Q: The target is an NAD(P)-dependent oxidoreductase from Cytobacillus, possibly just one domain of it: MKQAVVIDGYSFVGFATCKGLLEEGTEVLLLNSLKADDALEKQLSVGRNANLTEVDIDSLNTLLEDEATVFIDGYSLYIKDINMERFLVPILDKISFEKRKCVITLPIQWLYTGHSKKWVQKTFSHAHIYYLPTVYGPFQPEEMLFQQKLMHNNHNKSVSEKEWRADAVYIDEAITCLLHDFLSNNKSGEKIISSGIENHWQQCVDYLQINLGSHTVKEDNSLRDEPQTIHINNHLSVEKALSQQKRHVDILP

The starting design is a 63-residue minibinder: HSFFGGETEEEKEEQAKEYLEFYEEKHAEMTSPEEKEKLKKLIERLLEAMGGMSEALEILRRH

The predicted pose of the binder on its target:
């Protein structure tokens, strides 16, 4: 892959996607239209990279090559309560992605909770869609339970609907898995990225000593026509993964 | 490259130089005093976390 654009590249999953693409030697056009609060910290973590160019909508249209791959971080939009159509329409009014490969991350909740995918499916009819369970790791949004615990924030709220209690994936491992699958397989379609670890979300909760306080309700993840599941290989232990996230929180509060 | 610097004193000194260069470049681009102060505090925390970077911290704190 010669060039990619990441929309938006300073979101949680979007930034990890940028880093993974840079490790593959891809030229990355990073769109920062959301003006992420932690963009400065993310810039520091990448450092100077000749393959990374930050763009706005106007400069993106000038720099985007015909064969570029488009990555869209819909997972992070969901976490931030940002409507995907409303976010993307101004970009699509200025830039056509019709003939380009498109990779979209979405929350796994969209498979099970009656979310309408009609606009996404119509707009990106040949997209590679990857559904993500709870994603954790460095730069995890403060809306998420593990991040809240590590930041010592008050937790008198119930567990958010944004949590997927049946599974969790470490951000670097999830992106490595996603990119490996996309680069190895040229067929568009929908796939679920899984840790492959039974009750992994609960393992993280237990390690962090989070008191849920109420009866735990298991997620109903049964579908008649479920997308293919891809399992992550080469896991960090829960201890190592969450310790990396804790170190990040302690240094970059 | 490690986000928090390397294992050797040489690697740490190189990382500290990179942080100070980043500071100078971004500071020159910024117009908001609040953003400039956020940048300074961020670089200061990173240098403190590396340990033994008192010279780099002194340079930063003069700004």
């Amino acid at each position: 892959m010669k060039q990619a654009v990441v929309i938006d590249g300073y979101s949680f999953v979007g930034f990890a996607t940028c880093k993974g693409l840079l490790e593959e030697g891809t030229e990355v056009l990073l769109l920062n239209s959301l003006k992420a609060d932690d963009a400065l910290e993310k810039q520091l973590s990448v450092g100077r990279n000749a393959n990374l160019t930050e763009v706005d909508i106007d400069s993106l249209n000038t720099l985007l090559e015909d064969e570029a791959t488009v990555f869209i971080d819909g997972y992070s939009l969901y976490i931030k309560d940002i409507n995907m159509e409303r976010f993307l329409v101004p970009i699509l009014d200025k830039i056509s992605f019709e003939k380009r490969k498109c990779v979209i991350t979405l929350p796994i909740q969209w498979l099970y909770t009656g979310h309408s995918k009609k606009w996404v499916q119509k707009t990106f009819s040949h997209a590679h869609i990857y559904y993500l369970p709870t994603v954790y790791g460095p730069f995890q949004p403060e809306e998420m339970l593990f991040q809240q615990k590590l930041m010592h924030n008050n937790h008198n709220k119930s567990v958010s609907e944004k949590e997927w209690r049946a599974d969790a994936v470490y951000i670097d491992e999830a992106i490595t898995c996603l990119l490996h699958d996309f680069l190895s397989n040229n067929k568009s379609g929908e796939k679920i990225i899984s840790s492959g670890i039974e009750n992994h979300w609960q393992q993280c909760v237990d390690y962090l000593q989070i008191n849920l306080g109420s009866h735990t309700v298991k997620e109903d993840n049964s579908l008649r026509d479920e997308p293919q599941t891809i399992h992550i290989n080469n896991h960090l232990s829960v201890e190592k993964a969450l310790s990396q996230q804790k170190r990040h929180v302690d240094i970059l509060p | 490259h490690s986000f928090f610097g390397g294992e050797t004193e040489e690697e740490k000194e190189e990382q500290a130089k990179e942080y100070l260069e980043f500071y100078e470049e971004k500071h020159a681009e910024m117009t908001s005093p609040e953003e400039k102060e956020k940048l300074k505090k961020l670089i200061e925390r990173l240098l403190e976390a590396m340990g033994g970077m008192s010279e780099a911290l002194e340079i930063l704190r003069r700004h």

Where do they meet?

A: The site includes the target's helical residues L40, E41, Q43, L44, S45, R247, H248 and I251, with R48, L252 and P253 in loops. The binder faces it with two helices and its N-terminal loop. Every structure and effect on binding described here comes from computation rather than experiment.

Q: The first swap is K38->Y, in the binder's second helix, where the lysine hydrogen-bonds to the backbone of target D37. What happens?

A: Predicted binding is stronger, and this design becomes the incumbent. The tyrosine packs against target L40, E41 and P253 and hydrogen-bonds to E41. A ring with a hydroxyl probably suits this mix of nonpolar and acidic surface.

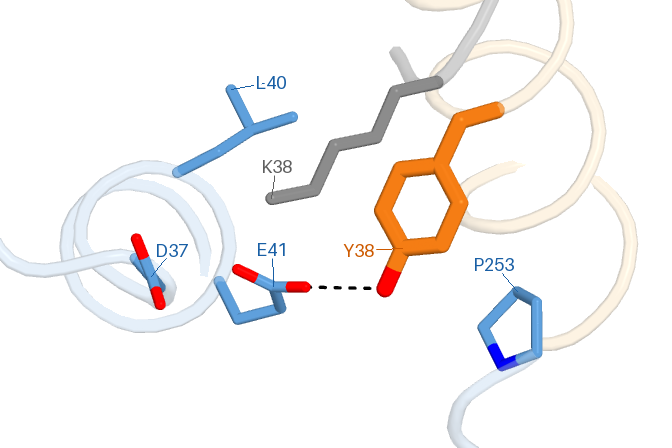
K38->Y beside target D37, L40, E41 and P253, with the old side chain gray, the new one orange and target residues blue. These views use one predicted model apiece and draw its polar contacts as dashes; the discussion ignores those that don't recur across predictions.

Q: What about S2->F with E25->R? The loop serine grazes target S45, and the glutamate, in the first helix, forms a salt bridge with target R48.

A: Computed binding goes up, so both swaps are kept. Neither new residue holds a steady target contact, and the salt bridge is gone. The contacts don't explain the gain, and neither swap can be credited alone.

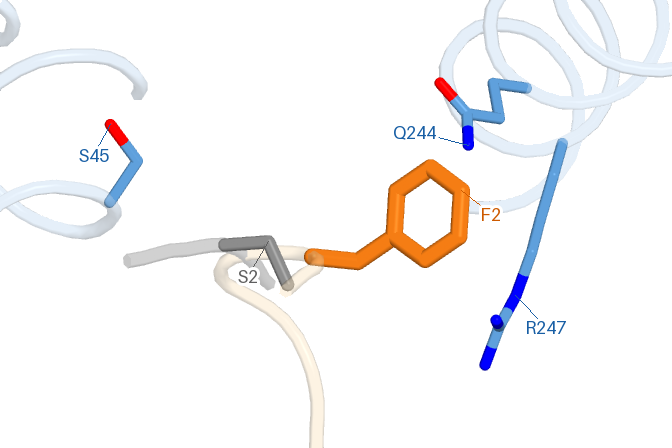
S2->F with target S45, Q244 and R247.

Q: L46, in the second helix, rests against target L44 and I251. How does L46->W fare?

A: It is predicted to be neutral, so leucine stays. Tryptophan keeps both contacts and adds target S45, but binder F3 loses S45 and binder A49 loses I251. The larger ring seems merely to redistribute the packing.

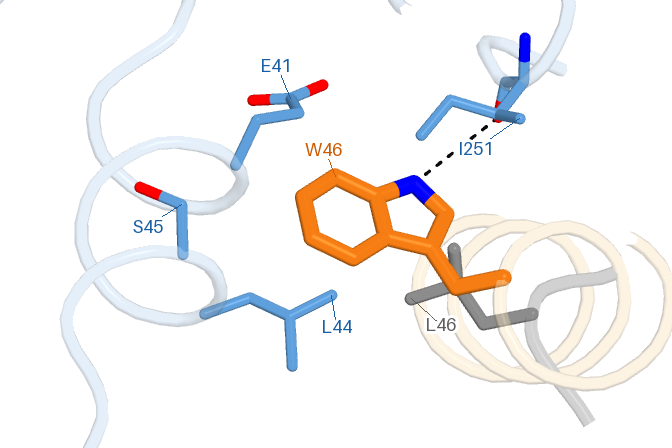
L46->W with target E41, L44, S45 and I251.

Q: And F3->N, replacing a loop ring that lies against target L44, S45, H248 and L252?

A: The swap is predicted to be beneficial and joins the incumbent. The asparagine has no steady target contact, but binder H1 now reaches target P138 and Y170, and binder F2 meets target E41. Removing one ring may let the loop settle differently, making room for the neighboring ring.

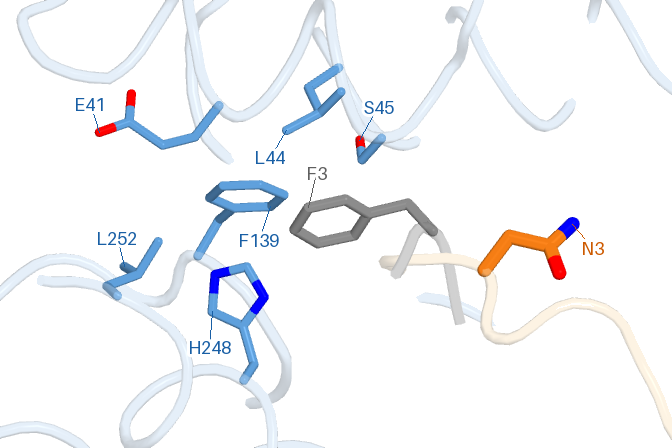
F3->N with target L44, S45, H248 and L252.

Q: Y38->K restores the original lysine. The tyrosine packs on target L40, E41 and P253 and hydrogen-bonds to E41. What follows?

A: Predicted binding is weaker, and tyrosine stays. Lysine only brushes P253 and makes no salt bridge with E41. This agrees with the first design: the ring's broad contact apparently offers more here than a flexible positive charge.

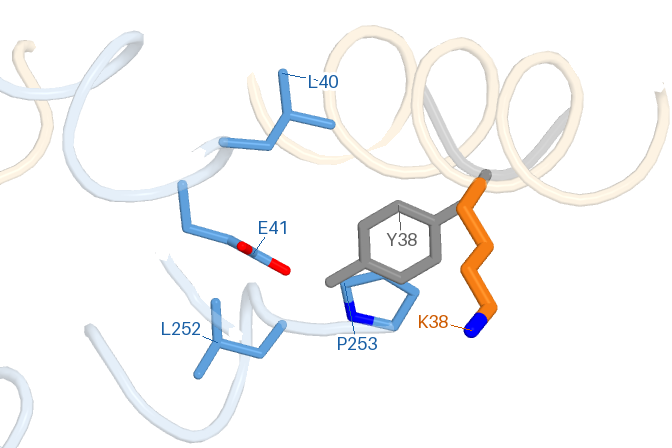
Y38->K with target L40, E41, L252 and P253.

Q: In the first helix, Y19 touches target L44, while F22 covers target L40, Q43 and L44. What do Y19->E and F22->L do together?

A: They are predicted to impair binding severely and are dropped. The model cannot place this binder reliably, so its contacts are unknown. Losing two rings and putting a charge near a nonpolar patch is a plausible cause, though their shares can't be separated.

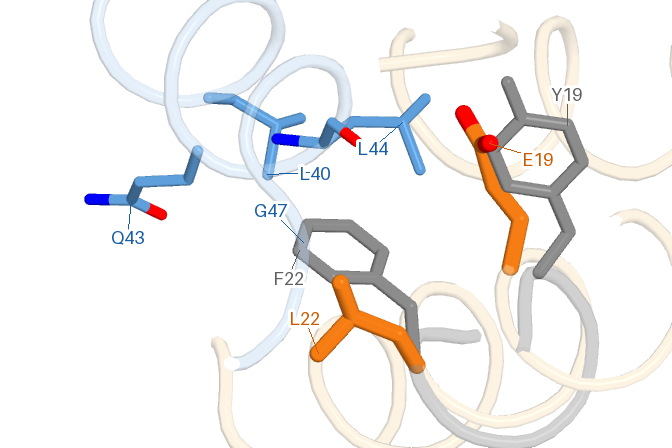
Y19->E and F22->L overlaid on the earlier pose, with target L40, Q43, L44 and G47.

Q: How about H1->S with F4->Y in the loop? The histidine touches target P138 and D172 and hydrogen-bonds to Y170 and D172; the phenylalanine lies on target R247 and I251.

A: The pair is predicted to improve binding, giving a new incumbent. Serine keeps only P138 and tyrosine only R247, while binder R45 gains target I251. With both positions making fewer contacts, the reason is unclear, as is which swap helps.

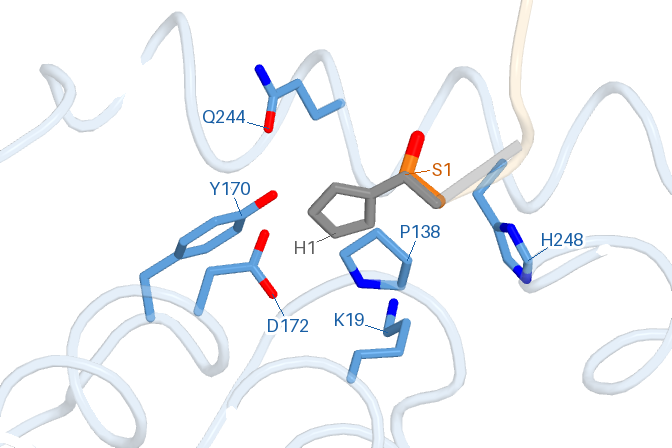
H1->S with target P138, Y170 and D172.

Q: Binder F2 now nestles among target E41, L44, S45, H248, I251 and L252. What is the effect of F2->T?

A: Computed binding goes down sharply, so F2 stays. Threonine makes no steady contact, and binder S1 and Y4 also let go of target P138 and R247. The phenyl ring probably anchors the whole loop, which a small polar side chain cannot do.

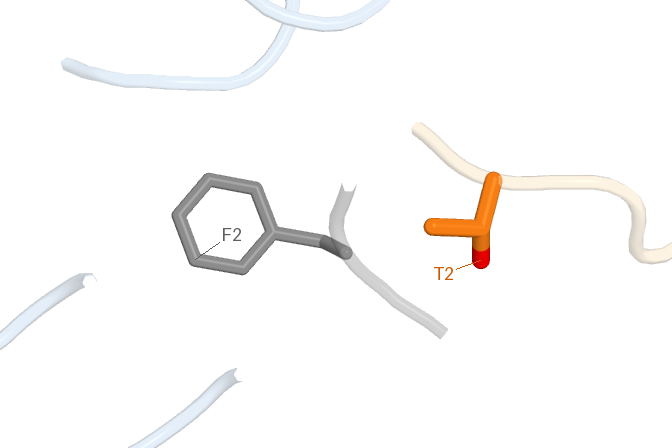
F2->T, with the old binder overlaid on the new pose and no target residue close enough to draw.

Q: E13 in the first helix and E48 in the second have no steady target contact. What comes of E13->N plus E48->M?

A: The combination is predicted to be strongly deleterious and is discarded. No trustworthy pose emerges, and the old contacts offer no explanation. An effect on the binder's own helices is possible, but that is conjecture.

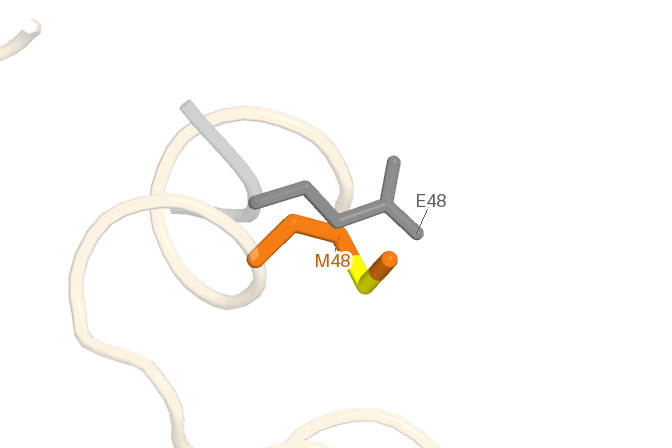
E48->M overlaid on the earlier pose, with no target residue near enough to show.

Q: Suppose E13->N, still away from the interface, is paired with I43->V, where the second helix packs on target L44?

A: Predicted binding is about the same, and the incumbent stands. The shorter valine only skims L44, while binder Y38 regains a contact with target L40. Since N13 is tolerated here, suspicion for the previous result shifts toward E48->M or that particular pairing.

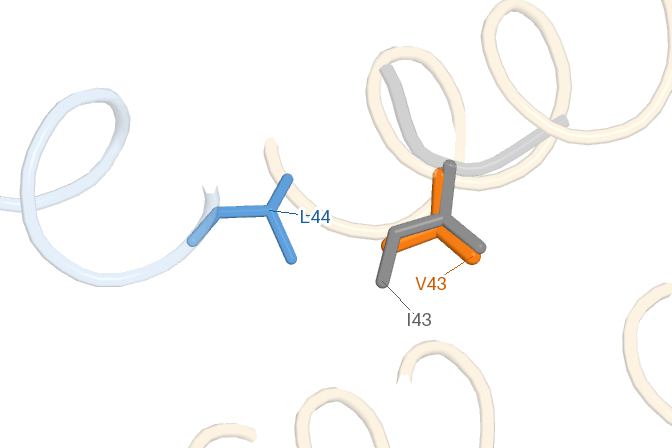
I43->V with target L44.

Q: F2->Y adds a hydroxyl to the ring lying among target E41, L44, S45, H248, I251 and L252. How does that go?

A: Predicted binding is much weaker, so phenylalanine is retained. The tyrosine sits elsewhere, against target K19, P138 and F139. The original pocket may have no room or partner for a hydroxyl. Taken with threonine, this suggests it needs both bulk and a nonpolar tip.

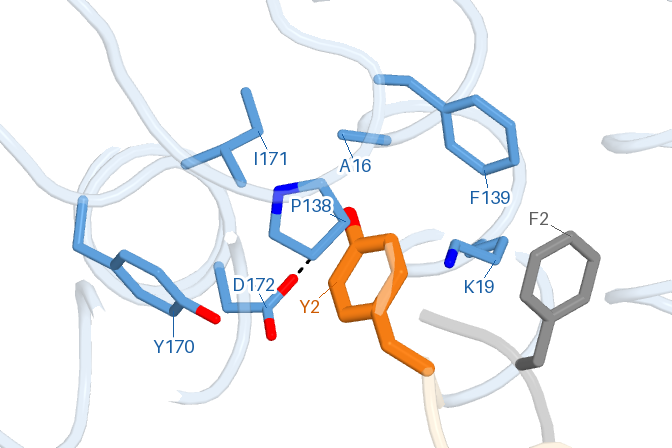
F2->Y with target K19, P138 and F139.

Q: What does E34->K do, reversing a charge in the second helix that has no steady target contact?

A: It is predicted to be neutral and isn't kept. Lysine finds no partner either, though binder L39 slips off target L40. The sign of this charge seems to matter little.

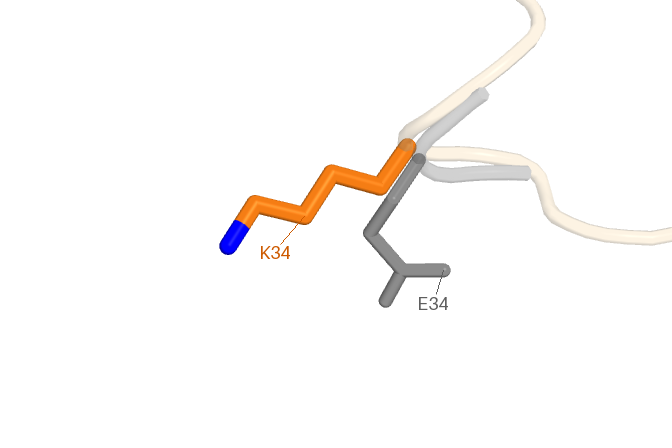
E34->K, with no target residue close enough to draw.

Q: E21, in the first helix, now makes only glancing contact with target R48. What about E21->D?

A: Computed binding is essentially unchanged, so glutamate stays. Aspartate does form a salt bridge with R48, and binder R25 packs against that arginine too. The bridge may gain little because water competes for both charges, or because the nearby like charges offset it.

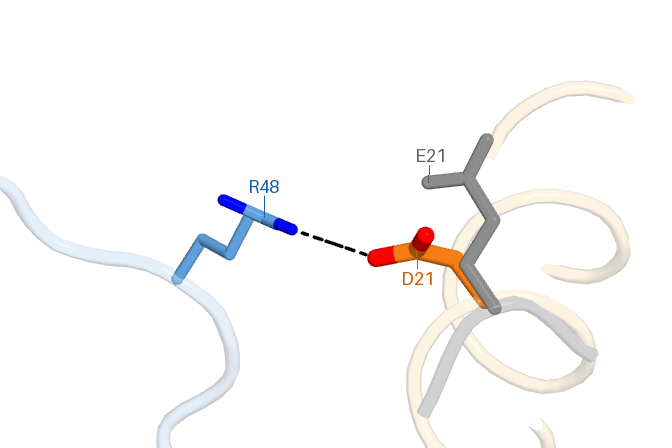
E21->D with target R48.

Q: And F22->V alone, where the ring spans target L40, Q43 and L44?

A: That is predicted to impair binding greatly, and F22 remains. Valine reaches only L44, and binder S1 loses target P138. A short, branched side chain probably can't cover this patch, and it also suits a helix less well. The result fits the earlier design containing F22->L, without proving what happened there.

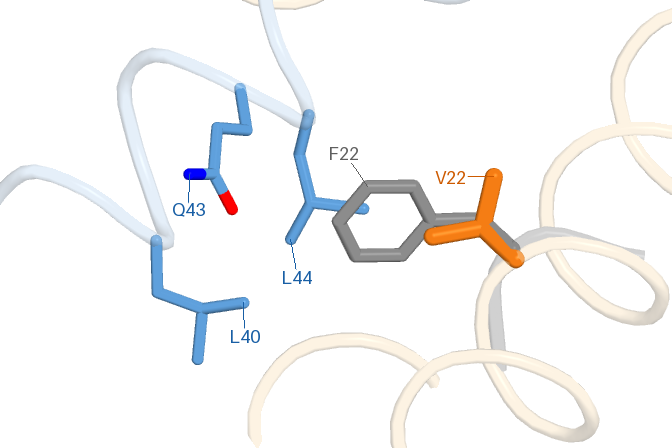
F22->V with target L40, Q43 and L44.

Q: What if E34->K comes with M50->L? Both are in the second helix, and neither steadily touches the target.

A: Computed binding goes down steeply, and both are set aside. The binder has no dependable placement, so contacts can't supply a reason. Because E34->K alone is predicted to be neutral, M50->L or the combination is implicated, perhaps through packing within the binder.

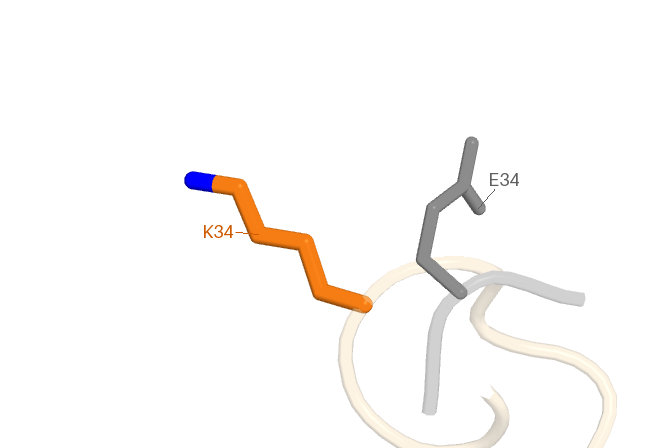
E34->K overlaid on the earlier pose, with no target residue near enough to show.

Q: How do E37->A in the second helix and S54->E in the third fare? Neither position has a steady target contact.

A: Together they are predicted to be neutral, leaving the incumbent in place. Both new residues stay clear of the target, which probably explains the indifference, although binder Y38 picks up target L40.

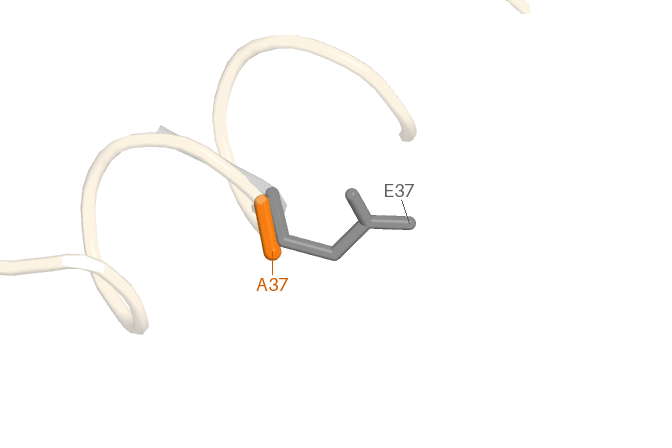
E37->A, with no target residue close enough to draw.

Q: Which design is best overall?

A: The one carrying H1->S, S2->F, F3->N, F4->Y, E25->R and K38->Y. Its predicted binding is far stronger than the start's, and its interface is modelled with confidence: SFNYGGETEEEKEEQAKEYLEFYERKHAEMTSPEEKEYLKKLIERLLEAMGGMSEALEILRRH

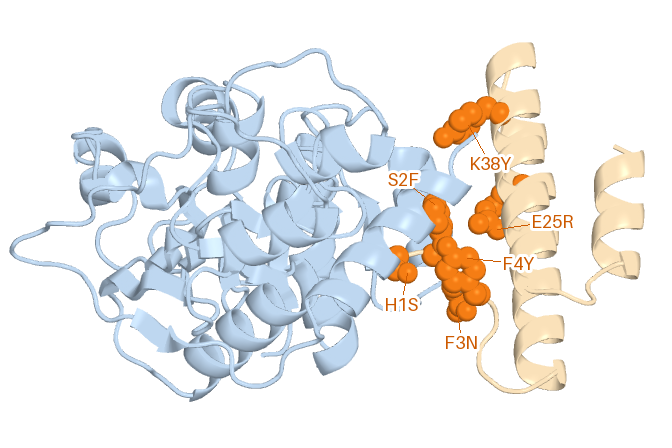
The final complex, with the target pale blue, the binder pale orange and side chains that differ from the start as orange spheres.

Q: So what does this target want from a binder?

A: The predictions favor nonpolar coverage around target L40, L44, I251 and L252. On the binder, that means phenylalanine at position 2 to fill the pocket, a smaller polar neighbor such as asparagine at 3, and phenylalanine at 22 across target L40, Q43 and L44. Tyrosine at 38 combines packing on target P253 with a hydrogen bond to target E41.

Binder Y19, L42, I43 and L46 complete the cover over target L44. At the rim, binder K26 hydrogen-bonds to target Q43, and binder R45 to the backbone of target I251 and L252.

The predictions argue against shrinking F2 or F22, adding a hydroxyl to F2, or returning to lysine at 38. Extra bulk at binder position 46 and a salt bridge to target R48 bring no evident gain. Binder E48 and M50 are safest left alone despite lacking steady target contacts, though that evidence comes only from paired swaps.